Client: The target is the repressor LexA from Longispora: MIELLTDTRREVLATIAGYTRSHGYPPSLREVAASTGLSTTTTDYHLRRLANGGYVRRDYGRSRSLVLTDLGSAVAL

The starting antibody Fv, numbered sequentially along each chain, is: VH: EVQLQESGPSLVKPSQTLSLTCSVTGDSSSSFRWSWIRKFPGNKLEYMGYILNTGLTNYHPSLKSRISITRDTSKNQYYLQLNSVTTEDTATYYCASSTGDVWGAGTTVTVSS VL: DIVLTQSPATLSVTPGDSVSLSCRASQSVIDGLHWYQQKSHESPRLLIKYISTLESGIPSRFSGSGSGTDFTLSINSVETEDFGMYFCQQNFDKLPTFGGGTKLEIK

In silico complex, binder last:
């Protein structure tokens, strides 16, 4: 019925969580795109859907500002 | 530059399990997604599924009950296992990296008694 | 799943003709649309990524256009080496999918 997350958006979340855990800071948009096999335009679309769903927050004027919410972190596990 | 090569049996009997290996050589550091795709007689391509470097997998809905894609990072190898094959699984099987910019040469598998 | 419908199924042309191949998606794929060529006895080869970006080493007679759900691969002045299968592929959401293909054949 309601599909808040697709397999692709789950992969985006997992990518952000894994990168942040291993580096200590979040990935850039380009790094998420490369790691998921998507363009930056498509990746941005999915990030906007995730932000609207309450899974991530970001500062659009700042690189590496992706932060998983508690909900996003729980789903990325 | 990354290079991919498929290996495995060319003939499998119905109801058996098809097992294929994708061996990766060269610089794979920029590749994150490892895919299996097959081409049927009649020139139709089917994207079977992939595994990410994170270990996450995604499979074609019609194959979910019988497909498994796994990896051995120490050997830089990726594996396809397809259970309970039928003659309709006869195809050329390819592995591919990332967005499909690098493909193996393909291996033809015939399912026949 | 996102369904890609390619037309025509077969396109018979003489070398030197210019042709257009169509791909239509069942939903918007934004820019996640790619084109592959597969000649007999070869692996698929990426021609164009993200609708219109030519892959390195691909001749400039190939071009891609379109948006949203409706996409076109164009070949200006077909050469004999261009005959074979052409597939569109989406990599936007869910599992990537291929179109049914267009066979480009001589005559």
């Amino acid at each position: 019925m309601i599909e808040l997350l697709t397999d692709t958006r789950r992969e985006v979340l997992a990518t952000i969580a894994g990168y942040t855990r291993s580096h200590g800071y979040p990935p850039s948009l380009r790094e998420v795109a490369a790691s998921t096999g998507l363009s930056t335009t498509t990746t941005d679309y999915h990030l906007r859907r995730l932000a609207n769903g309450g899974y991530v927050r970001r500062d659009y004027g700042r690189s590496r500002s992706l932060v998983l919410t508690d909900l996003g972190s729980a789903v990325a596990l | 530059e990354v290079q991919l090569q498929e290996s495995g049996p060319s003939l499998v009997k119905p109801s058996q399990t098809l097992s294929l290996t994708c061996s990766v050589t060269g610089d794979s550091s920029s590749s994150f997604r490892w895919s299996w795709i097959r081409k049927f007689p009649g020139n139709k391509l089917e994207y079977m599924g992939y595994i990410l470097n994170t270990g996450l997998t995604n499979y074609h809905p019609s194959l979910k009950s019988r497909i498994s894609i796994t990896r051995d990072t120490s050997k830089n190898q990726y594996y396809l296992q397809l259970n309970s094959v039928t003659t309709e699984d006869t195809a050329t099987y390819y592995c591919a990296s990332s967005t499909g910019d690098v493909w193996g040469a393909g291996t033809t598998v015939t399912v026949s008694s | 799943d996102i369904v890609l419908t390619q037309s025509p199924a077969t396109l018979s042309v003489t070398p030197g003709d210019s042709v257009s191949l169509s791909c239509r998606a069942s939903q918007s794929v934004i820019d996640g649309l790619h084109w592959y060529q597969q000649k007999s006895h070869e692996s698929p080869r990426l021609l164009i990524k993200y609708i219109s970006t030519l892959e390195s080493g691909i001749p400039s007679r190939f071009s891609g256009s379109g948006s949203g759900t409706d996409f076109t691969l164009s070949i200006n002045s077909v050469e004999t080496e261009d005959f074979g299968m052409y597939f569109c592929q989406q990599n936007f959401d869910k599992l990537p999918t291929f179109g049914g293909g267009t066979k480009l054949e001589i005559k």

Consultant: All structures and binding outcomes here are computed, not measured.

Client: Is the VL F92L mutant expected to bind less well than the starting design, our template?

Consultant: Yes, much weaker binding is predicted. In CDR-L3, F92 rests against target T42 and Y45, while its backbone hydrogen-bonds to H46. Leucine offers this helix a smaller surface, which may be the cost, but the mutant cannot be placed reliably enough to tell.

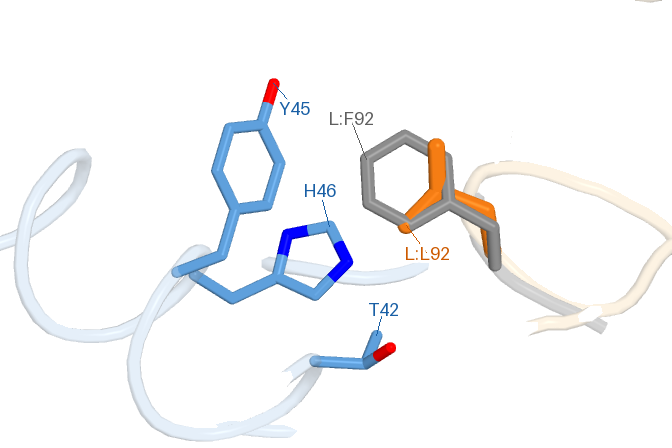
VL F92L beside target T42, Y45 and H46, with the old side chain gray, the new one orange and target residues blue. Here and below, any dashes link polar atoms that lie close in one sampled model; a bond that most other predictions lack is treated as absent in the text.

Client: If we make VL I30V/G32A/E55Q, do we lose predicted affinity?

Consultant: Yes, predicted affinity falls. In CDR-L1, I30 lies against target Y45 and G32 just grazes T42; E55 in CDR-L2 has no lasting contact. Valine removes a carbon and alanine adds one, but with the binding mode uncertain, no single mutation can be blamed.

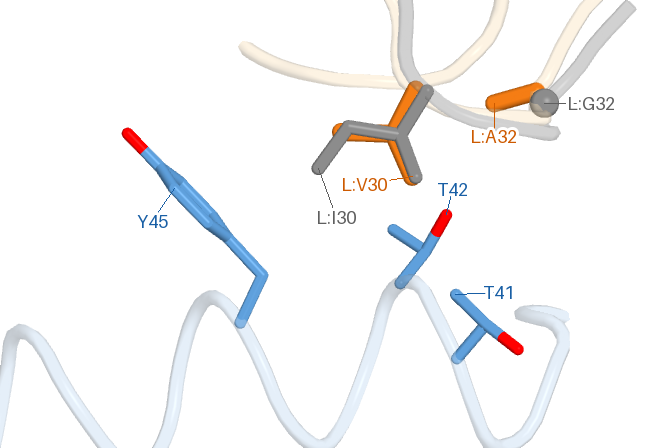
VL I30V/G32A with target T41, T42 and Y45.

Client: Tell me whether VL D93E improves computed affinity.

Consultant: No, predicted affinity drops sharply. D93 in CDR-L3 hydrogen-bonds to target T6 and T8, touches H46 and forms a salt bridge with R9. Glutamate keeps the charge but reaches farther, plausibly upsetting that network. Its own contacts are unresolved.

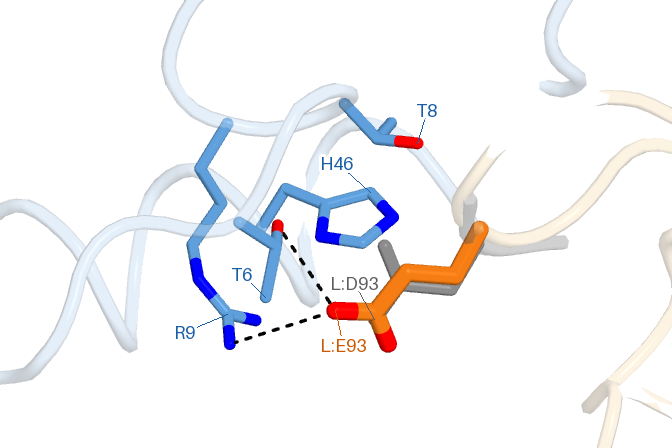
VL D93E with target T6, T8, R9 and H46.

Client: Would VH L52F with VL D31I/D93I likely compromise the modelled hold on the target?

Consultant: Yes, severely, by prediction, leaving no dependable model of the complex. L52 in CDR-H2 leans on target E11, and D31 in CDR-L1 hydrogen-bonds to target S39 and T42. Isoleucine side chains can replace neither those bonds nor the polar network of VL D93. That is a likely cause, though the bulkier VH F52 could contribute.

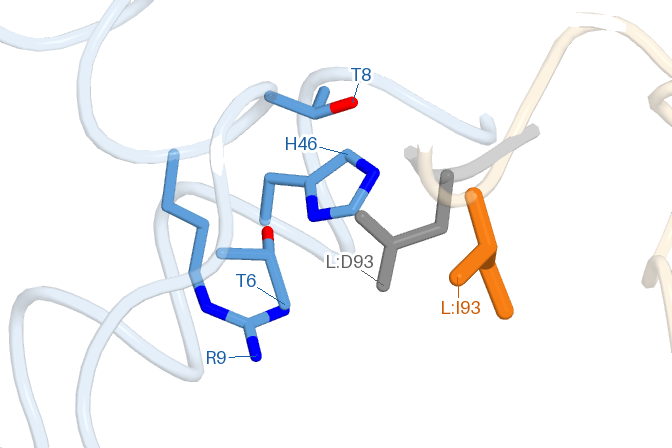
VL D93I, overlaid on the template's pose, with target T6, T8, R9 and H46.

Client: Assuming VH S31K/N58R with VL N91G were built, would it beat the template?

Consultant: Probably not; it is predicted to fall far short. VH S31 has no consistent contact, VH N58 sits against target D7, and VL N91 hydrogen-bonds to the backbone of target G37. Arginine might seem a good partner for D7, but the mutant has no clear placement to support that. Glycine gives up a side-chain bond and may loosen CDR-L3, though the effects cannot be separated.

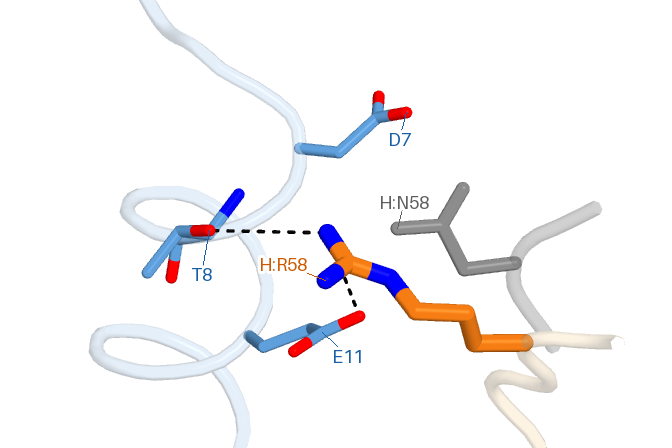
VH N58R with target D7, T8 and E11.

Client: Is VL G32L predicted to bind less well than the template?

Consultant: Yes, far weaker binding is expected. Glycine only brushes target T42, which could suggest space to fill. The mutant finds no convincing fit, so I infer that there is little room, or that CDR-L1 depends on glycine's backbone freedom.

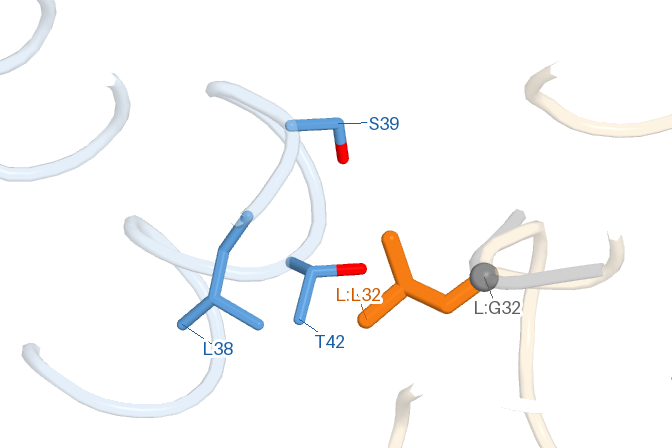
VL G32L, overlaid on the template's pose, with target L38, S39 and T42.

Client: If we make VL D31N, are we expected to lose affinity?

Consultant: Yes, predicted affinity falls steeply. D31 lies against target T41 and bonds to S39 and T42, all hydroxyl-bearing residues. Asparagine is similar in size, but loses the charge and swaps an acceptor oxygen for a donor group. Its contacts are uncertain, but the result suggests this patch prefers a carboxylate.

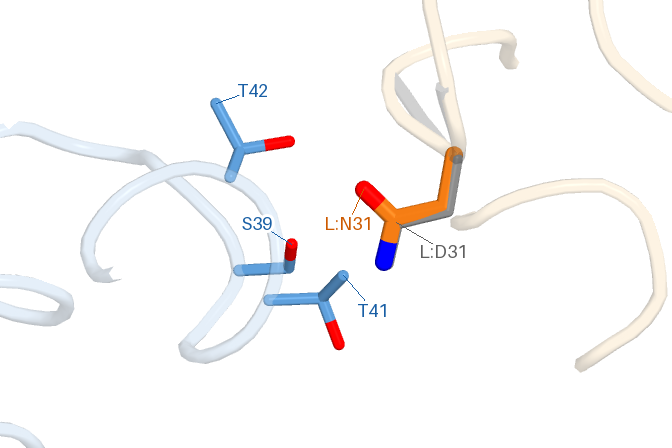
VL D31N, overlaid on the template's pose, with target S39, T41 and T42.

Client: Does VL F92Y improve predicted affinity?

Consultant: No, computed affinity drops a long way. Tyrosine keeps the ring that meets target T42 and Y45 and adds a hydroxyl, which may be crowded or lack a partner. Without a trustworthy pose, that remains an inference.

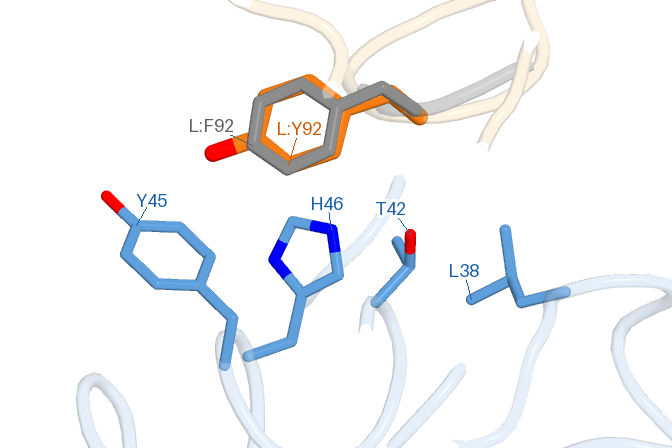
VL F92Y with target L38, T42, Y45 and H46.

Client: Would VL Y50D likely compromise the modelled hold?

Consultant: Unlikely; the hold is predicted to tighten, and this mutant becomes the template. The tyrosine in CDR-L2 presses against target S39, whereas aspartate hardly reaches it. No new bond appears, so the contacts don't explain the gain. Perhaps a smaller, more polar residue suits this edge of the site.

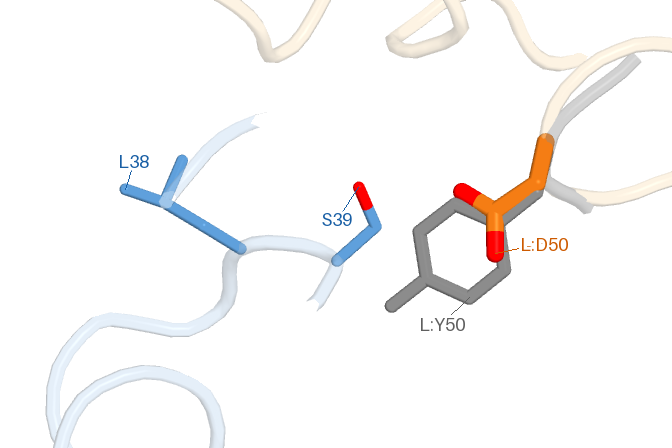
VL Y50D with target L38 and S39.

Client: Assuming VL F92L were built on this new template, would it beat it?

Consultant: Probably not; the prediction again falls far short, with no settled pose. VL D50 evidently does not make up for trading away the ring that lies on target T42 and Y45.

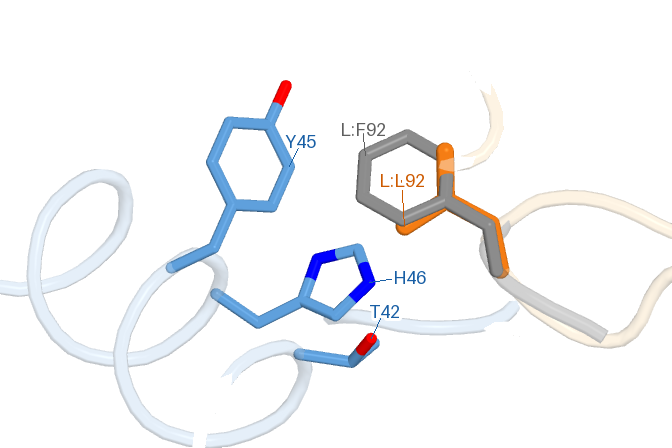
VL F92L with target T42, Y45 and H46.

Client: Would VL D93E be expected to bind less well than the current template?

Consultant: Yes, weaker binding is predicted, and this time the contacts can be read. E93 keeps the salt bridge to target R9 and the hydrogen bond to T6, but loses the bond to T8 and the contact with H46. Neighboring VL K94 also comes away from target T6. The extra length seems to preserve the charge pairing while spoiling the fit around it.

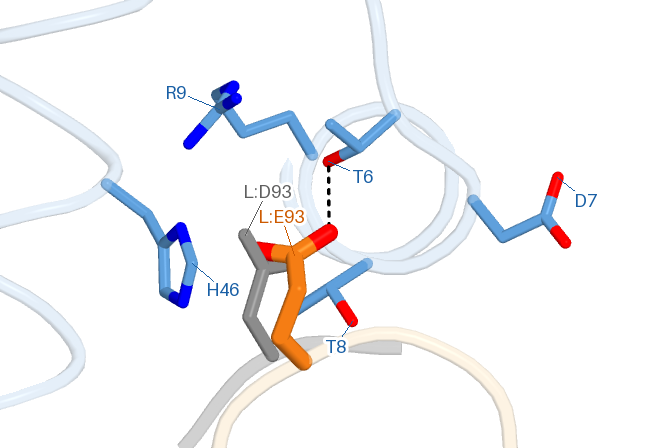
VL D93E with target T6, D7, T8, R9 and H46.

Client: If we make VL F92L/D93E/K94F, do we lose computed affinity?

Consultant: No, we gain predicted affinity, and all three mutations enter the template. L92 keeps phenylalanine's contacts with target T42 and Y45 and the backbone bond to H46. E93 now bonds to both target T6 and T8 and pairs with R9, though it no longer nestles against T6 and H46. Where K94 lay on target T6, F94 settles against T8, E11 and L38, retaining the backbone bond to T8.

F92L and D93E each hurt alone, so the new ring plausibly anchors CDR-L3 in a way that accommodates them. K94F has no mutant of its own, however, so the gain belongs to the combination.

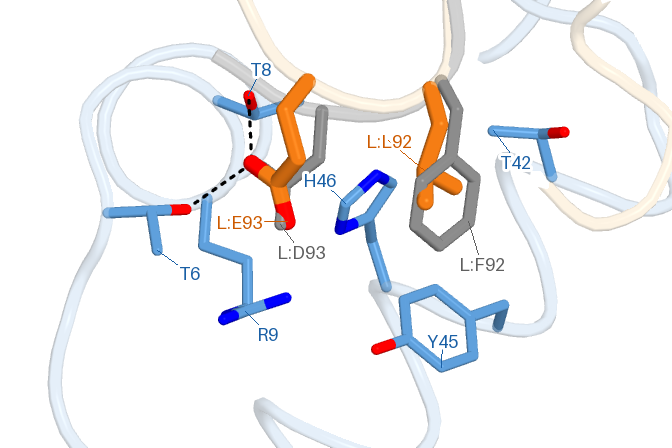
VL F92L/D93E with target T6, T8, R9, T42, Y45 and H46.

Client: Tell me whether VL G32K/L92M is expected to improve affinity.

Consultant: No, predicted affinity drops heavily, and the binding mode becomes unclear. Lysine puts a long, charged chain where glycine skims target T42, while methionine replaces the branched leucine against T42 and Y45 with something more flexible. The G32L result makes lysine a suspect, but methionine is not cleared.

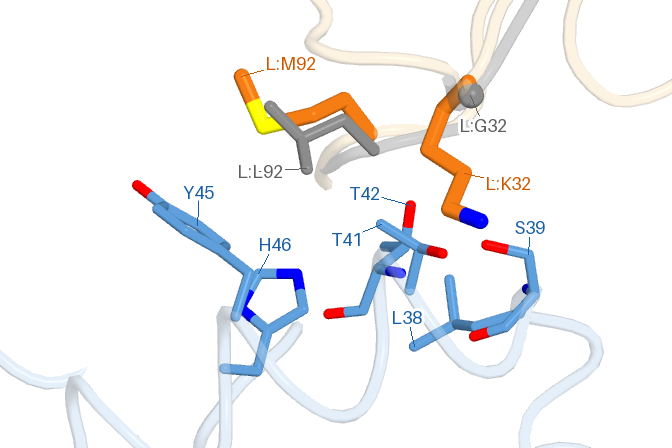
VL G32K/L92M, overlaid on the template's pose, with target L38, S39, T41, T42, Y45 and H46.

Client: Would VH L56Y with VL L92P likely compromise the modelled hold?

Consultant: Yes, the predicted hold is far weaker. In the template, VH L56 in CDR-H2 makes only glancing contact with target E11. Proline restricts the backbone at VL 92, just where it bonds to target H46, and could distort the loop. With no reliable pose, this says little about the tyrosine itself.

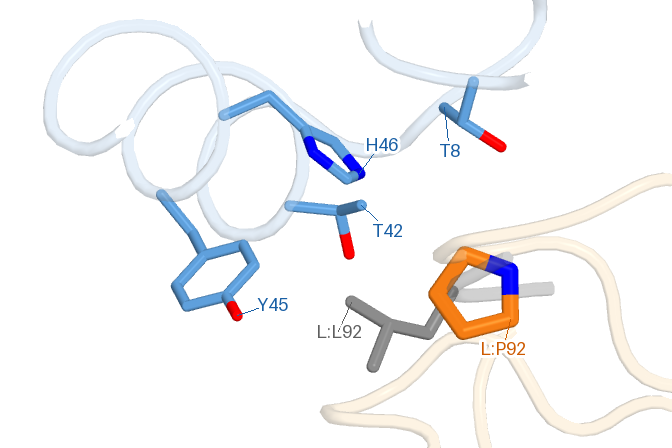
VL L92P with target T8, T42, Y45 and H46.

Client: Assuming VH L56W with VL I30V were built, would it beat the template?

Consultant: Most likely, yes; predicted binding improves, and both mutations are kept. Tryptophan's broad ring lies against target E11, which leucine scarcely reached, and valine preserves isoleucine's contact with target Y45. The gain comes despite VH F32 leaving target T36 and VL N91 losing its bond to the G37 backbone. Better coverage of E11 is a plausible reason, but neither mutation is tested alone.

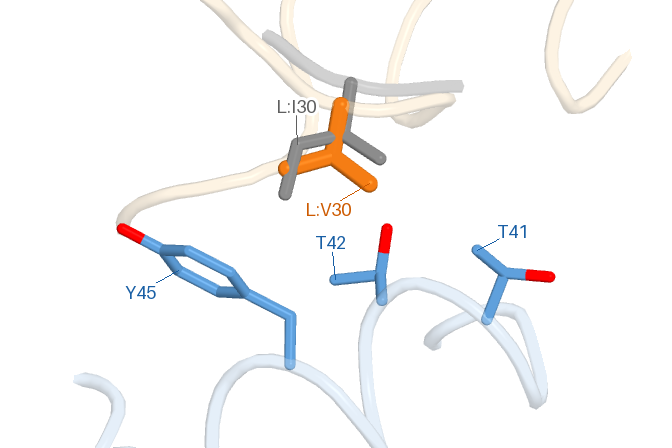
VL I30V with target T41, T42 and Y45.

Client: Which design is best overall?

Consultant: That one, carrying VH L56W and VL I30V/Y50D/F92L/D93E/K94F. It has a confidently modelled interface and is predicted to bind far better than the starting design. Its sequence is: VH: EVQLQESGPSLVKPSQTLSLTCSVTGDSSSSFRWSWIRKFPGNKLEYMGYILNTGWTNYHPSLKSRISITRDTSKNQYYLQLNSVTTEDTATYYCASSTGDVWGAGTTVTVSS VL: DIVLTQSPATLSVTPGDSVSLSCRASQSVVDGLHWYQQKSHESPRLLIKDISTLESGIPSRFSGSGSGTDFTLSINSVETEDFGMYFCQQNLEFLPTFGGGTKLEIK

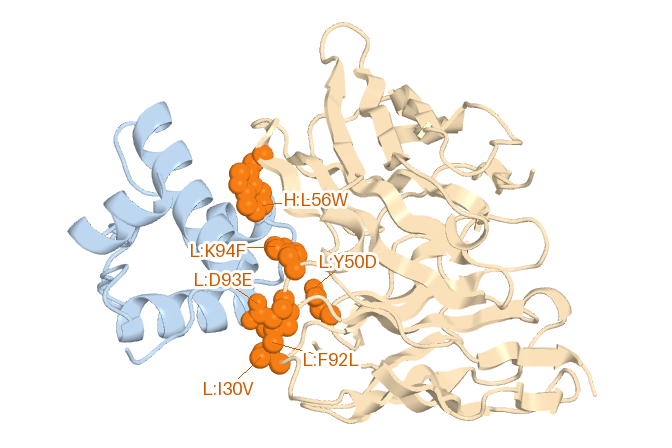
The final complex, with the target pale blue, the binder pale orange and side chains that differ from the start as orange spheres.

Client: What does this target want from a binder?

Consultant: The predictions favor a CDR-L3 whose residues fit as a set. That means an acid at VL 93 for target T6, T8 and R9, and a hydrophobic residue at VL 92 against target Y45, with its backbone bonded to H46. Leucine at 92 and glutamate at 93 are favored only together with phenylalanine at 94, which covers target T8, E11 and L38.

In CDR-L1, they favor aspartate at VL 31 for target S39 and T42, glycine at 32, and a branched hydrophobic residue at 30 against target Y45. At VL 50, aspartate does better than tyrosine.

On VH, the best model surrounds target E11 with a salt bridge from R33, a hydrogen bond from Y50, and nonpolar contact from L52 and W56. VH N58 bonds to target D7, VH R33 also reaches the target T36 backbone, and VH F32 rests on target A34 and S35.

The predictions argue against bulk at VL 32, removing the acids at VL 31 and 93, and tyrosine at VL 92, with proline and methionine there also suspect. Even conservative substitutions at VL 92 and 93 are disfavored when made alone.